# Designing a helical minibinder against signal peptidase I

An exposed hydrophobic helix poses a problem of shape. Its nonpolar side chains favor being covered, but they offer little of the directional bonding that fixes a partner in place. The site considered here, on signal peptidase I from Acidobacteriota, combines such a helix with loops that present a tyrosine and an arginine. A binder has to fit around both large and small side chains while accommodating these polar groups.

Target sequence: MAKAIKKAGWLETVFLLAGYLERYQIEGDSMTPTLQPGDEVVIDPRGMLNSGDIVVIRHPFKSDVVMVKRIEEIEEDGSLYLLSDNPEGSQDSRTFGAVPIKYLKGKVVAVI

Starting binder, 71 residues: GKPPEELTEAELLTEMLRTVMDLIPVIRLFKAAHDNGDPVRAAGHQAIIDRLAARYEAYERALNAIYAARN

Predicted starting complex, target first:
């Protein structure tokens, strides 16, 4: 069950200008139809993580690859079990297992 | 004050702007504490930021409900 993503407003704009939150442009299609390639999102590098959250995270085994995935479950050791929203063949934790938190860039909190 | 659901569009916009203006100095204090390696002060400022953001979001939800009712 996908959770709707908030549209960025004045709050997110101030947070971006002040450097408190970060802008990220979606690459790839792993989160379709929820997010499309080219979508601009606001990410929080320090926000509390919950199941259902969408995160921008580095691939643990492919240097220079950044992924966007949904948290299905947070493991006891803090690792993130990640799933793509797109049913078409994207690799996720079903293939590579849970991902340690050190690879996290931030959680998506709004769409621009 | 009134609950956000009882405010007019103009009042909601005013409260949202006021809240954003209150956030700016707290964000600056957070960054200064963080840059100076003072995690206790940084956490204190972050708690204030979180509280102000929640207040803003409550006003924003009420404002969006007004706009939705106009369509």
């Amino acid at each position: 069950m996908a959770k709707a993503i908030k549209k960025a407003g004045w709050l997110e704009t101030v947070f971006l200008l002040a450097g408190y939150l970060e802008r990220y442009q979606i690459e790839g299609d792993s989160m379709t139809p929820t997010l499309q390639p080219g979508d601009e999102v606001v990410i929080d590098p320090r926000g509390m993580l919950n199941s259902g959250d969408i995160v921008v995270i580095r691939h643990p085994f492919k240097s220079d690859v950044v992924m966007v995935k949904r948290i299905e479950e947070i493991e006891e050791d803090g690792s993130l079990y990640l799933l793509s929203d797109n049913p078409e063949g994207s690799q996720d934790s079903r293939t590579f297992g849970a991902v340690p938190i050190k690879y996290l860039k931030g959680k998506v909190v709004a769409v621009i | 004050g009134k609950p956000p659901e009882e405010l007019t569009e103009a009042e909601l916009l005013t409260e949202m702007l006021r809240t954003v203006m209150d956030l700016i100095p707290v964000i600056r204090l957070f960054k200064a504490a963080h840059d100076n390696g003072d995690p206790v002060r940084a956490a204190g400022h972050q708690a204030i930021i979180d509280r102000l953001a929640a207040r803003y979001e409550a006003y924003e939800r009420a404002l969006n409900a007004i706009y939705a009712a106009r369509n």

All structures and effects on binding here are computed, so they are plausible estimates and not measurements.

At the start, binder helix 1 runs along the site: Leu13 and Met16 meet target Trp10, Val20 meets target Val14, and Leu23 meets target Phe15. Farther along, Ile27 covers target Phe15, Ala18 and Tyr20, and Phe30 reaches target Tyr20 and Arg46. Helix 2 adds nonpolar contacts through Ile49, Ala53 and Tyr56, among others, and salt bridges from Glu57 and Glu60 to target Lys6.

Each step applies one or more swaps to the incumbent, the best design so far. Residues belong to the binder unless marked as the target's.

## Step 1: Leu13Ser

Leu13Ser gives a predicted loss. Leucine lies against target Trp10, and with serine the complex has no reliable placement. A small hydroxyl-bearing side chain is probably a poor cover for the broad indole ring. The starting design remains the incumbent.

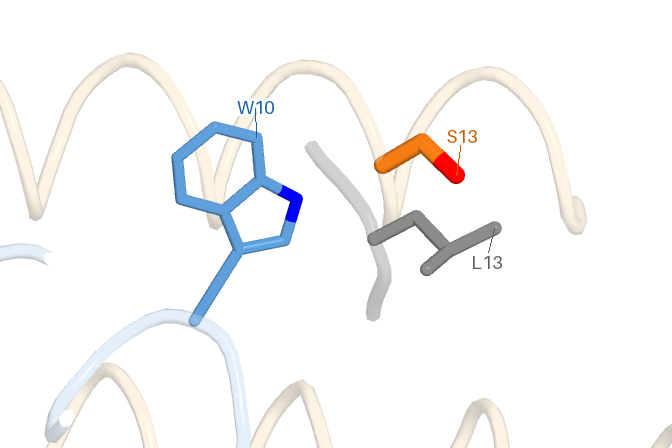
Leu13Ser beside target Trp10, with the old side chain gray, the new one orange and target residues blue. In every panel, a dashed line is a polar contact in that particular model; the description keeps to bonds found in a majority of the models.

## Step 2: Leu23Ala and Asp50Gly

Together, Leu23Ala and Asp50Gly underperform badly in silico, and neither is kept. Leu23 contacts target Phe15, whereas Asp50 only grazes target Tyr20. The variant cannot be docked with confidence. Alanine removes nonpolar bulk and glycine can loosen a helix, so either could be responsible.

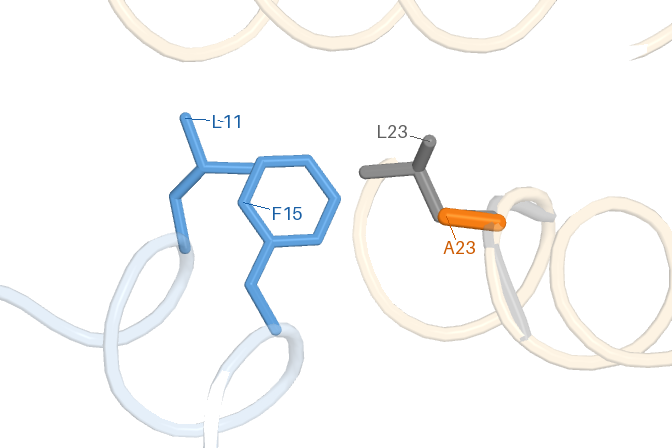
Leu23Ala near target Leu11 and Phe15, with the variant overlaid on the earlier pose.

## Step 3: Ala53Tyr

Ala53Tyr is far inferior by the score. The alanine methyl on helix 2 sits against target Phe15, and tyrosine leaves the binding geometry uncertain. Where a methyl already reaches the target, there may be no room for a ring. Alanine stays.

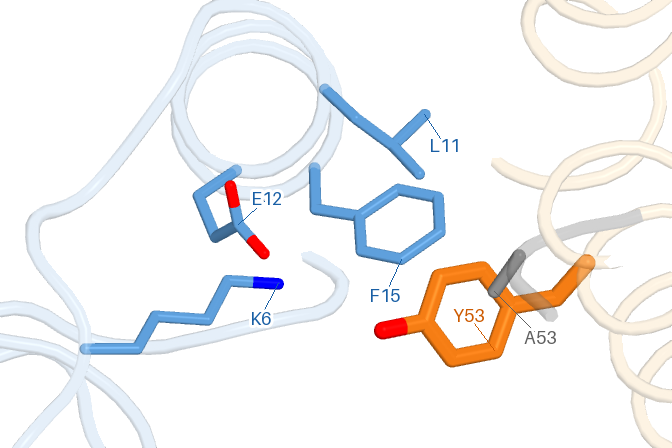
Ala53Tyr with target Lys6, Leu11, Glu12 and Phe15.

## Step 4: Val20Tyr and Phe30Leu

The combination of Val20Tyr and Phe30Leu outperforms the incumbent in silico and takes its place. Position 20 still contacts target Val14, while the smaller Leu30 keeps target Tyr20 but gives up target Arg46.

The binder also shifts. Leu23 moves from target Phe15 to Trp10, Ile24 gains target Ala18, and Ile27 gains target Val14. On helix 2, Ile49 loses target Tyr20 and Ala53 loses target Phe15. The benefit may come from this new seating, but it cannot be assigned to either swap alone.

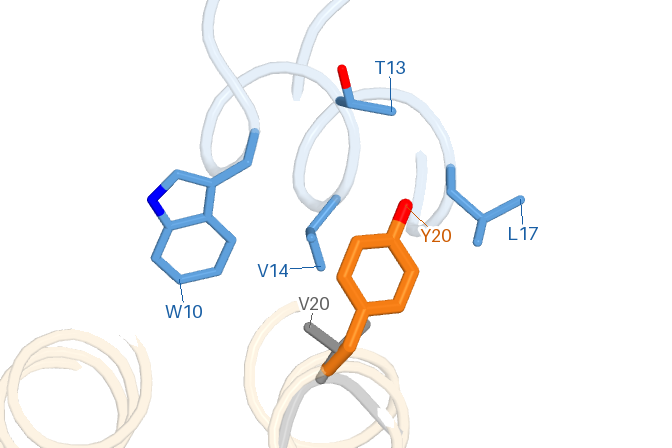
Val20Tyr near target Trp10, Thr13, Val14 and Leu17, with the old binder overlaid on the new pose.

## Step 5: Ile24Ser

Ile24Ser brings a large predicted loss and is discarded. Isoleucine covers target Leu17 and Ala18, and with serine no dependable complex emerges. Because target Ala18 is so small, the binder probably has to supply the nonpolar bulk that fills this space.

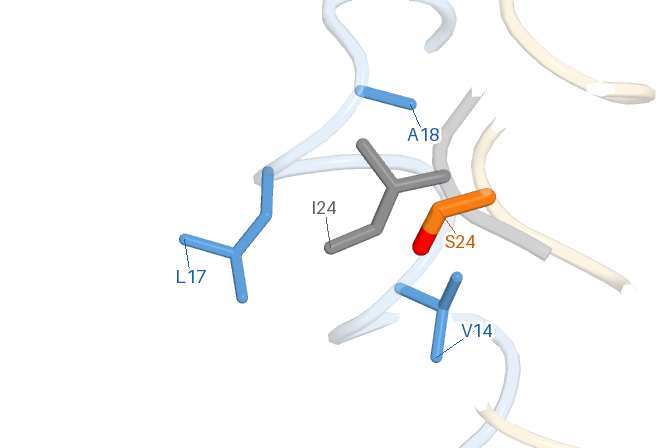
Ile24Ser facing target Val14, Leu17 and Ala18.

## Step 6: Tyr56Arg

By the score, Tyr56Arg is about level with the incumbent. Both side chains lie against target Trp10. Arginine's aliphatic stem and flat guanidinium group can each rest on an indole, which may explain why it substitutes for a ring. With no clear advantage to the swap, Tyr56 is retained.

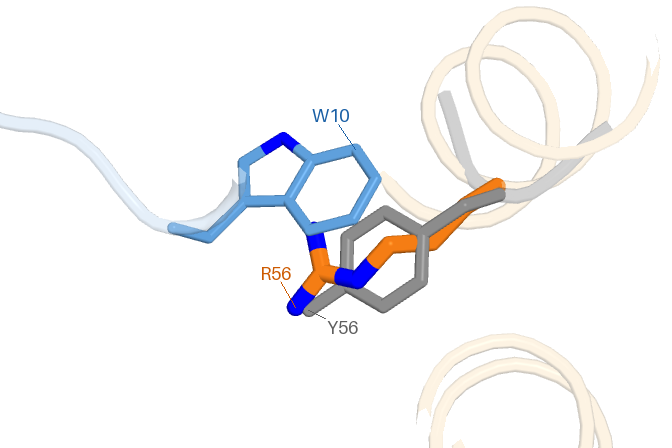
Tyr56Arg next to target Trp10.

## Step 7: Leu30Gln

With Leu30Gln, the design underperforms by a wide margin in silico. Leucine contacts target Tyr20, and the glutamine variant has no trustworthy docking. The two side chains are similar in size, which suggests that a polar amide suits this aromatic neighbor less well than hydrocarbon does. Leu30 stays.

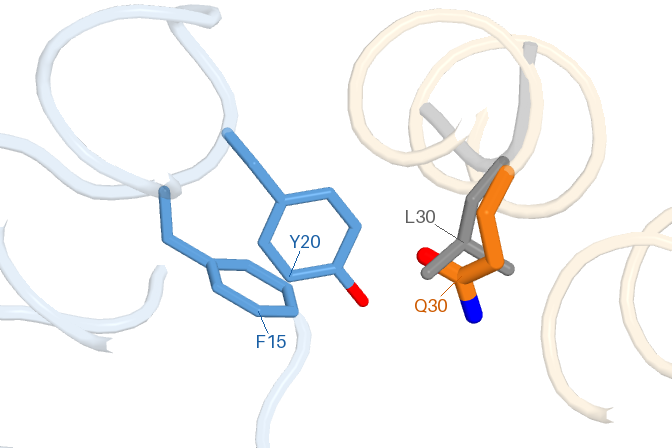
Leu30Gln near target Phe15 and Tyr20, with the variant superimposed on the earlier pose.

## Step 8: His45Tyr

His45Tyr yields a predicted gain and joins the incumbent. Neither histidine nor tyrosine at this helix 2 position touches the target consistently, so the contacts do not explain the result. An effect on the binder's own fold is possible.

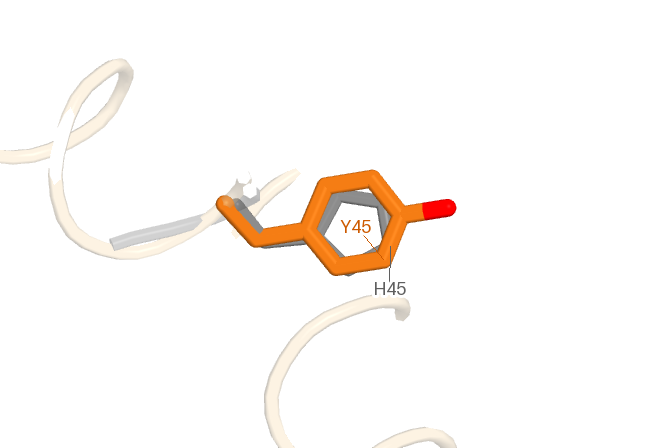
His45Tyr, with no target residue close enough to be drawn.

## Step 9: Leu23His and Glu57Asp

Pairing Leu23His with Glu57Asp is much inferior by the score, so the incumbent stands. Leu23 and Glu57 both touch target Trp10, from different helices, and the variant's placement is unresolved. Histidine adds polarity to a nonpolar contact, while aspartate keeps the charge but shortens the reach. Either could disturb the fit around the indole.

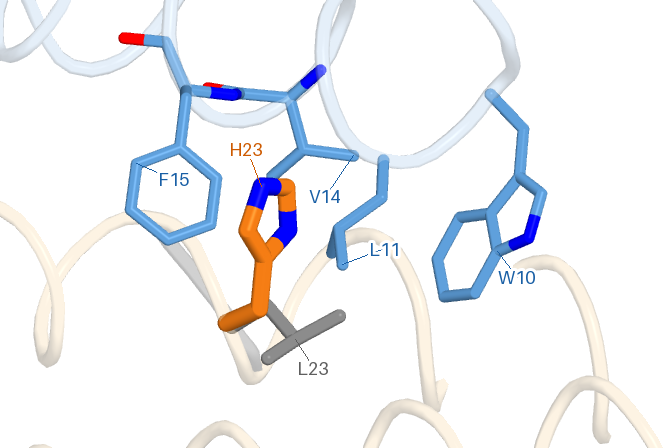
Leu23His among target Trp10, Leu11, Val14 and Phe15, with the variant overlaid on the earlier pose.

## Step 10: Leu30Gln with Tyr45 present

Leu30Gln, now made on the incumbent carrying Tyr45, produces a predicted loss. Glutamine takes over leucine's contact with target Tyr20, but Ala53 loses its contact with target Leu11. The penalty is milder than in step 7, yet both results suggest that touching the ring is not enough and that the side chain's chemistry matters. Leucine is kept.

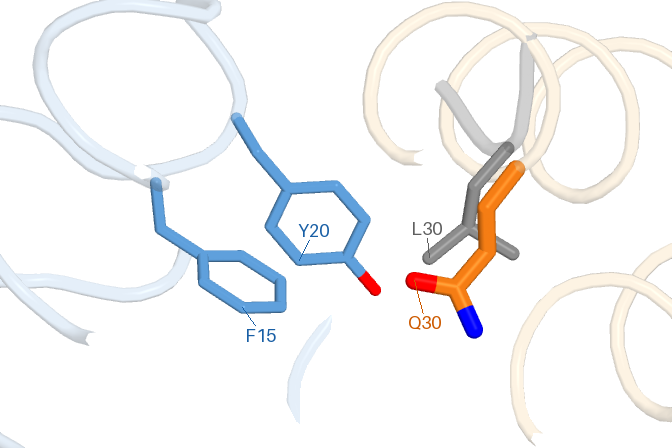
Leu30Gln beside target Phe15 and Tyr20.

## Step 11: Arg28Pro and Glu57Asp

A large predicted loss follows Arg28Pro with Glu57Asp, and both are dropped. Arg28 contacts target Ala18 and Glu57 contacts target Trp10, but the variant has no well-defined bound position. Proline lacks a backbone NH and tends to kink a helix, which makes it a plausible cause, although the shorter acid may contribute too.

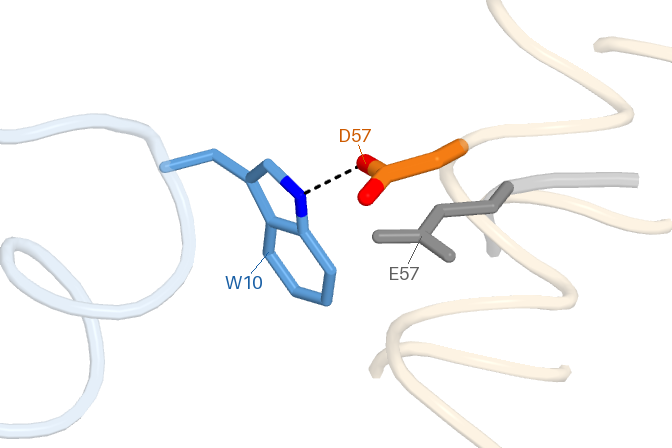
Glu57Asp near target Trp10.

## Step 12: Ile24Val and Leu30Trp

The design with Ile24Val and Leu30Trp underperforms heavily in silico and is set aside. Ile24 covers target Leu17 and Ala18, and Leu30 meets target Tyr20. After the swaps, the docking is uncertain. Valine may leave a gap and tryptophan may crowd the loop, but the two effects cannot be separated.

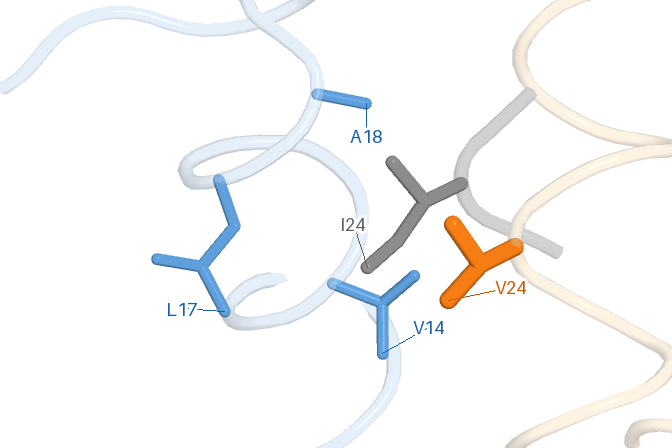
Ile24Val opposite target Val14, Leu17 and Ala18.

## Step 13: Ala53Trp

By the score, Ala53Trp is greatly inferior. Ala53 now nestles against target Trp10 and Leu11, and tryptophan leaves no credible arrangement of the two chains. Together with step 3, this suggests that helix 2 passes too close to the target for a large ring in either seating. Ala53 remains.

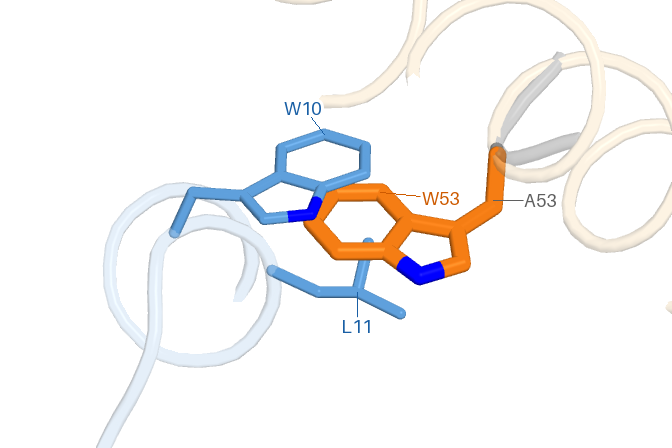
Ala53Trp against target Trp10 and Leu11, with the variant superimposed on the earlier pose.

## Step 14: Leu23Val and Glu57Arg

Combining Leu23Val with Glu57Arg causes a steep predicted loss, and the incumbent is unchanged. Both original residues contact target Trp10, and the variant cannot be placed reliably. Valine is shorter than leucine and less favorable in a helix, while arginine reverses the charge at position 57. Either might matter.

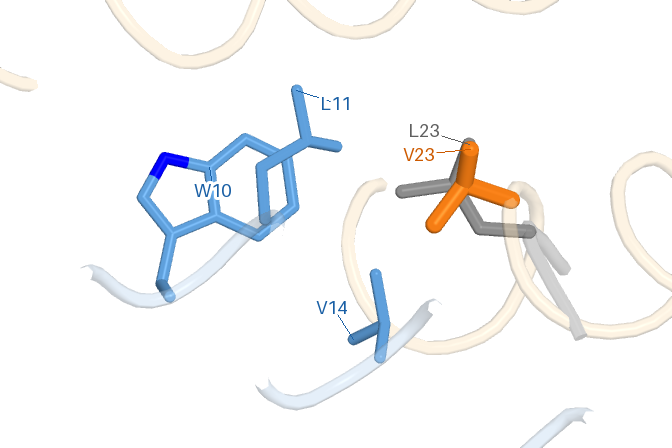
Leu23Val near target Trp10, Leu11 and Val14.

## Step 15: Leu23Thr and Glu57Ile

Leu23Thr plus Glu57Ile also underperforms severely in silico and is not adopted. The same two contacts with target Trp10 are altered, and the docking is again unresolved. Threonine brings a hydroxyl into a nonpolar contact, and isoleucine removes a carboxylate. Every swap at 23 or 57 so far has come with a second change, so each position's share is unknown.

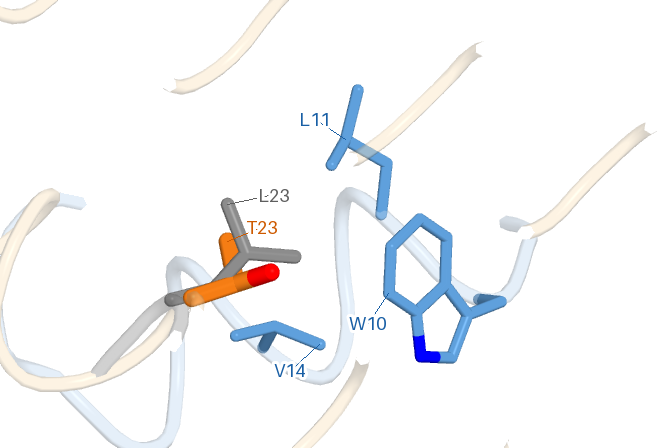
Leu23Thr near target Trp10, Leu11 and Val14.

## Step 16: Ile24Val and Leu30Ile

The score rates Ile24Val with Leu30Ile as far inferior, so Ile24 and Leu30 stay. They normally cover target Leu17, Ala18 and Tyr20, but this variant settles into no convincing pose. One swap removes a single carbon and the other moves a branch point, so shape seems to matter as well as hydrophobicity. Ile24Val is shared with step 12, which makes it suspect without isolating it.

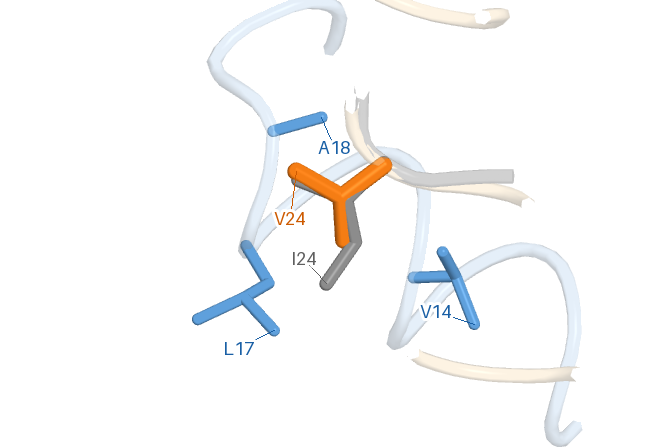
Ile24Val alongside target Val14, Leu17 and Ala18.

## Step 17: Ala10Asp and Tyr20Val

Ala10Asp and Tyr20Val together deliver a predicted gain, and both enter the incumbent. Binder position 10 has no persistent target contact before or after. Binder Tyr20 touches target Trp10 and Val14, whereas the restored valine touches only Val14. The contacts offer no clear reason for the gain, and neither swap can take sole credit. The tyrosine from step 4 is evidently dispensable in this background.

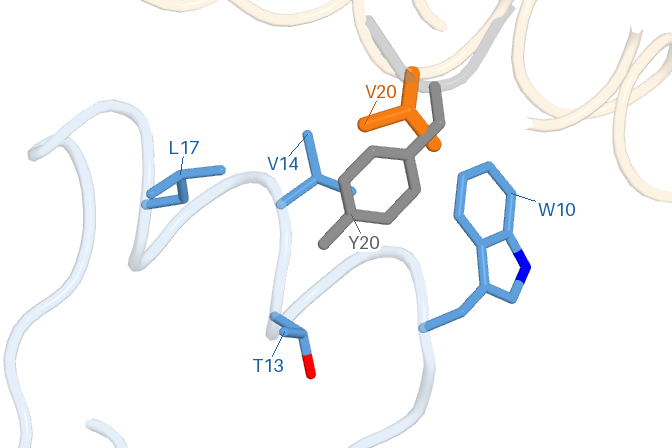
Binder Tyr20Val with target Trp10, Thr13, Val14 and Leu17.

## Step 18: Lys31Tyr and Asp35Tyr

Introducing Lys31Tyr and Asp35Tyr leads to a large predicted loss, and neither is carried forward. Lys31 lies along target Gly19, Tyr20 and Arg46, while Asp35 forms a salt bridge with that arginine. Tyr31 keeps only the contact with target Tyr20, and Tyr35 has no lasting target contact. Removing lysine relieves a close pairing of positive charges, but the lost salt bridge and loop coverage probably outweigh that relief.

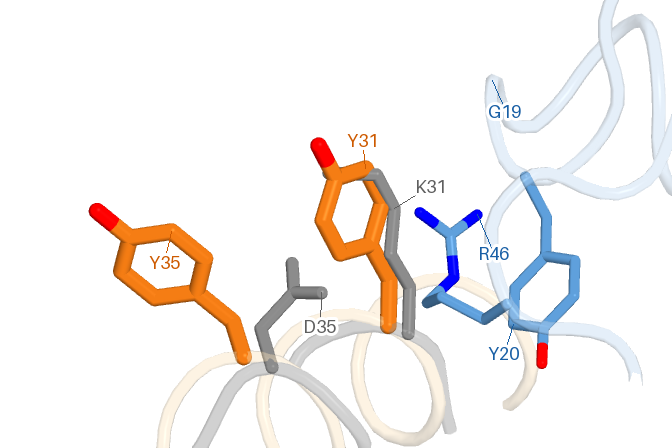
Lys31Tyr and Asp35Tyr by target Gly19, Tyr20 and Arg46.

## Step 19: Ile49Phe and Glu57Asp

In silico, Ile49Phe with Glu57Asp underperforms sharply, and the incumbent is retained. Ile49 rests on target Phe15, and Glu57 both touches target Trp10 and hydrogen-bonds to it. The variant's bound geometry is uncertain. Phenylalanine may be too bulky, or aspartate too short to hold the bond. All three variants containing Glu57Asp fare poorly, though each carries another swap.

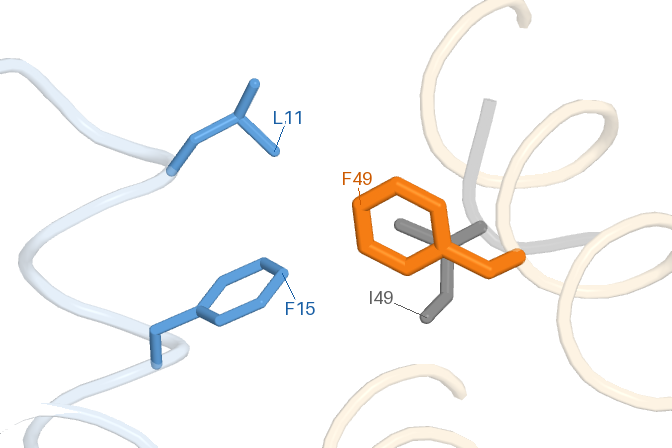
Ile49Phe near target Leu11 and Phe15.

## What the predictions favor at this site

The best design overall is the incumbent from step 17. It differs from the start by Ala10Asp, Phe30Leu and His45Tyr, is far superior by the score, and has a confidently predicted interface.

Final binder: GKPPEELTEDELLTEMLRTVMDLIPVIRLLKAAHDNGDPVRAAGYQAIIDRLAARYEAYERALNAIYAARN

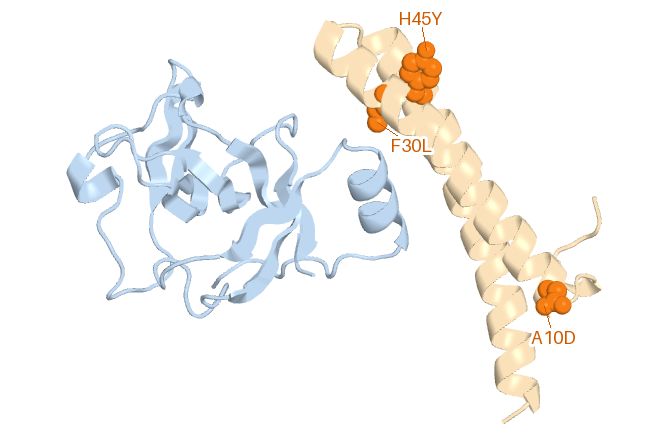
The final complex, with the target pale blue, the binder pale orange and side chains that differ from the start as orange spheres.

Along the target helix, the predictions favor closely fitted aliphatic side chains. Val20 meets target Val14, Leu23 meets target Trp10, Ile24 covers target Ala18, and Ile49 meets target Phe15. Ile27, never varied here, spans target Val14, Phe15, Ala18 and Tyr20.

Around target Trp10, the favored arrangement has a small residue at 53, tyrosine or arginine at 56, and a glutamate at 57 that can reach the indole for a hydrogen bond. At the loops, Leu30 and Lys31 lie against target Tyr20, His34 hydrogen-bonds to it, and Asp35 pairs with target Arg46.

The clearest things to avoid are serine at 13 or 24, glutamine at 30, and large aromatics at 53. Paired swaps also argue, less directly, against shortening Leu23, Ile24 or Glu57, enlarging Ile49, placing proline in helix 1, or replacing Lys31 and Asp35 with rings. Overall, the predictions favor a snug nonpolar face with polar partners for the target's tryptophan, tyrosine and arginine.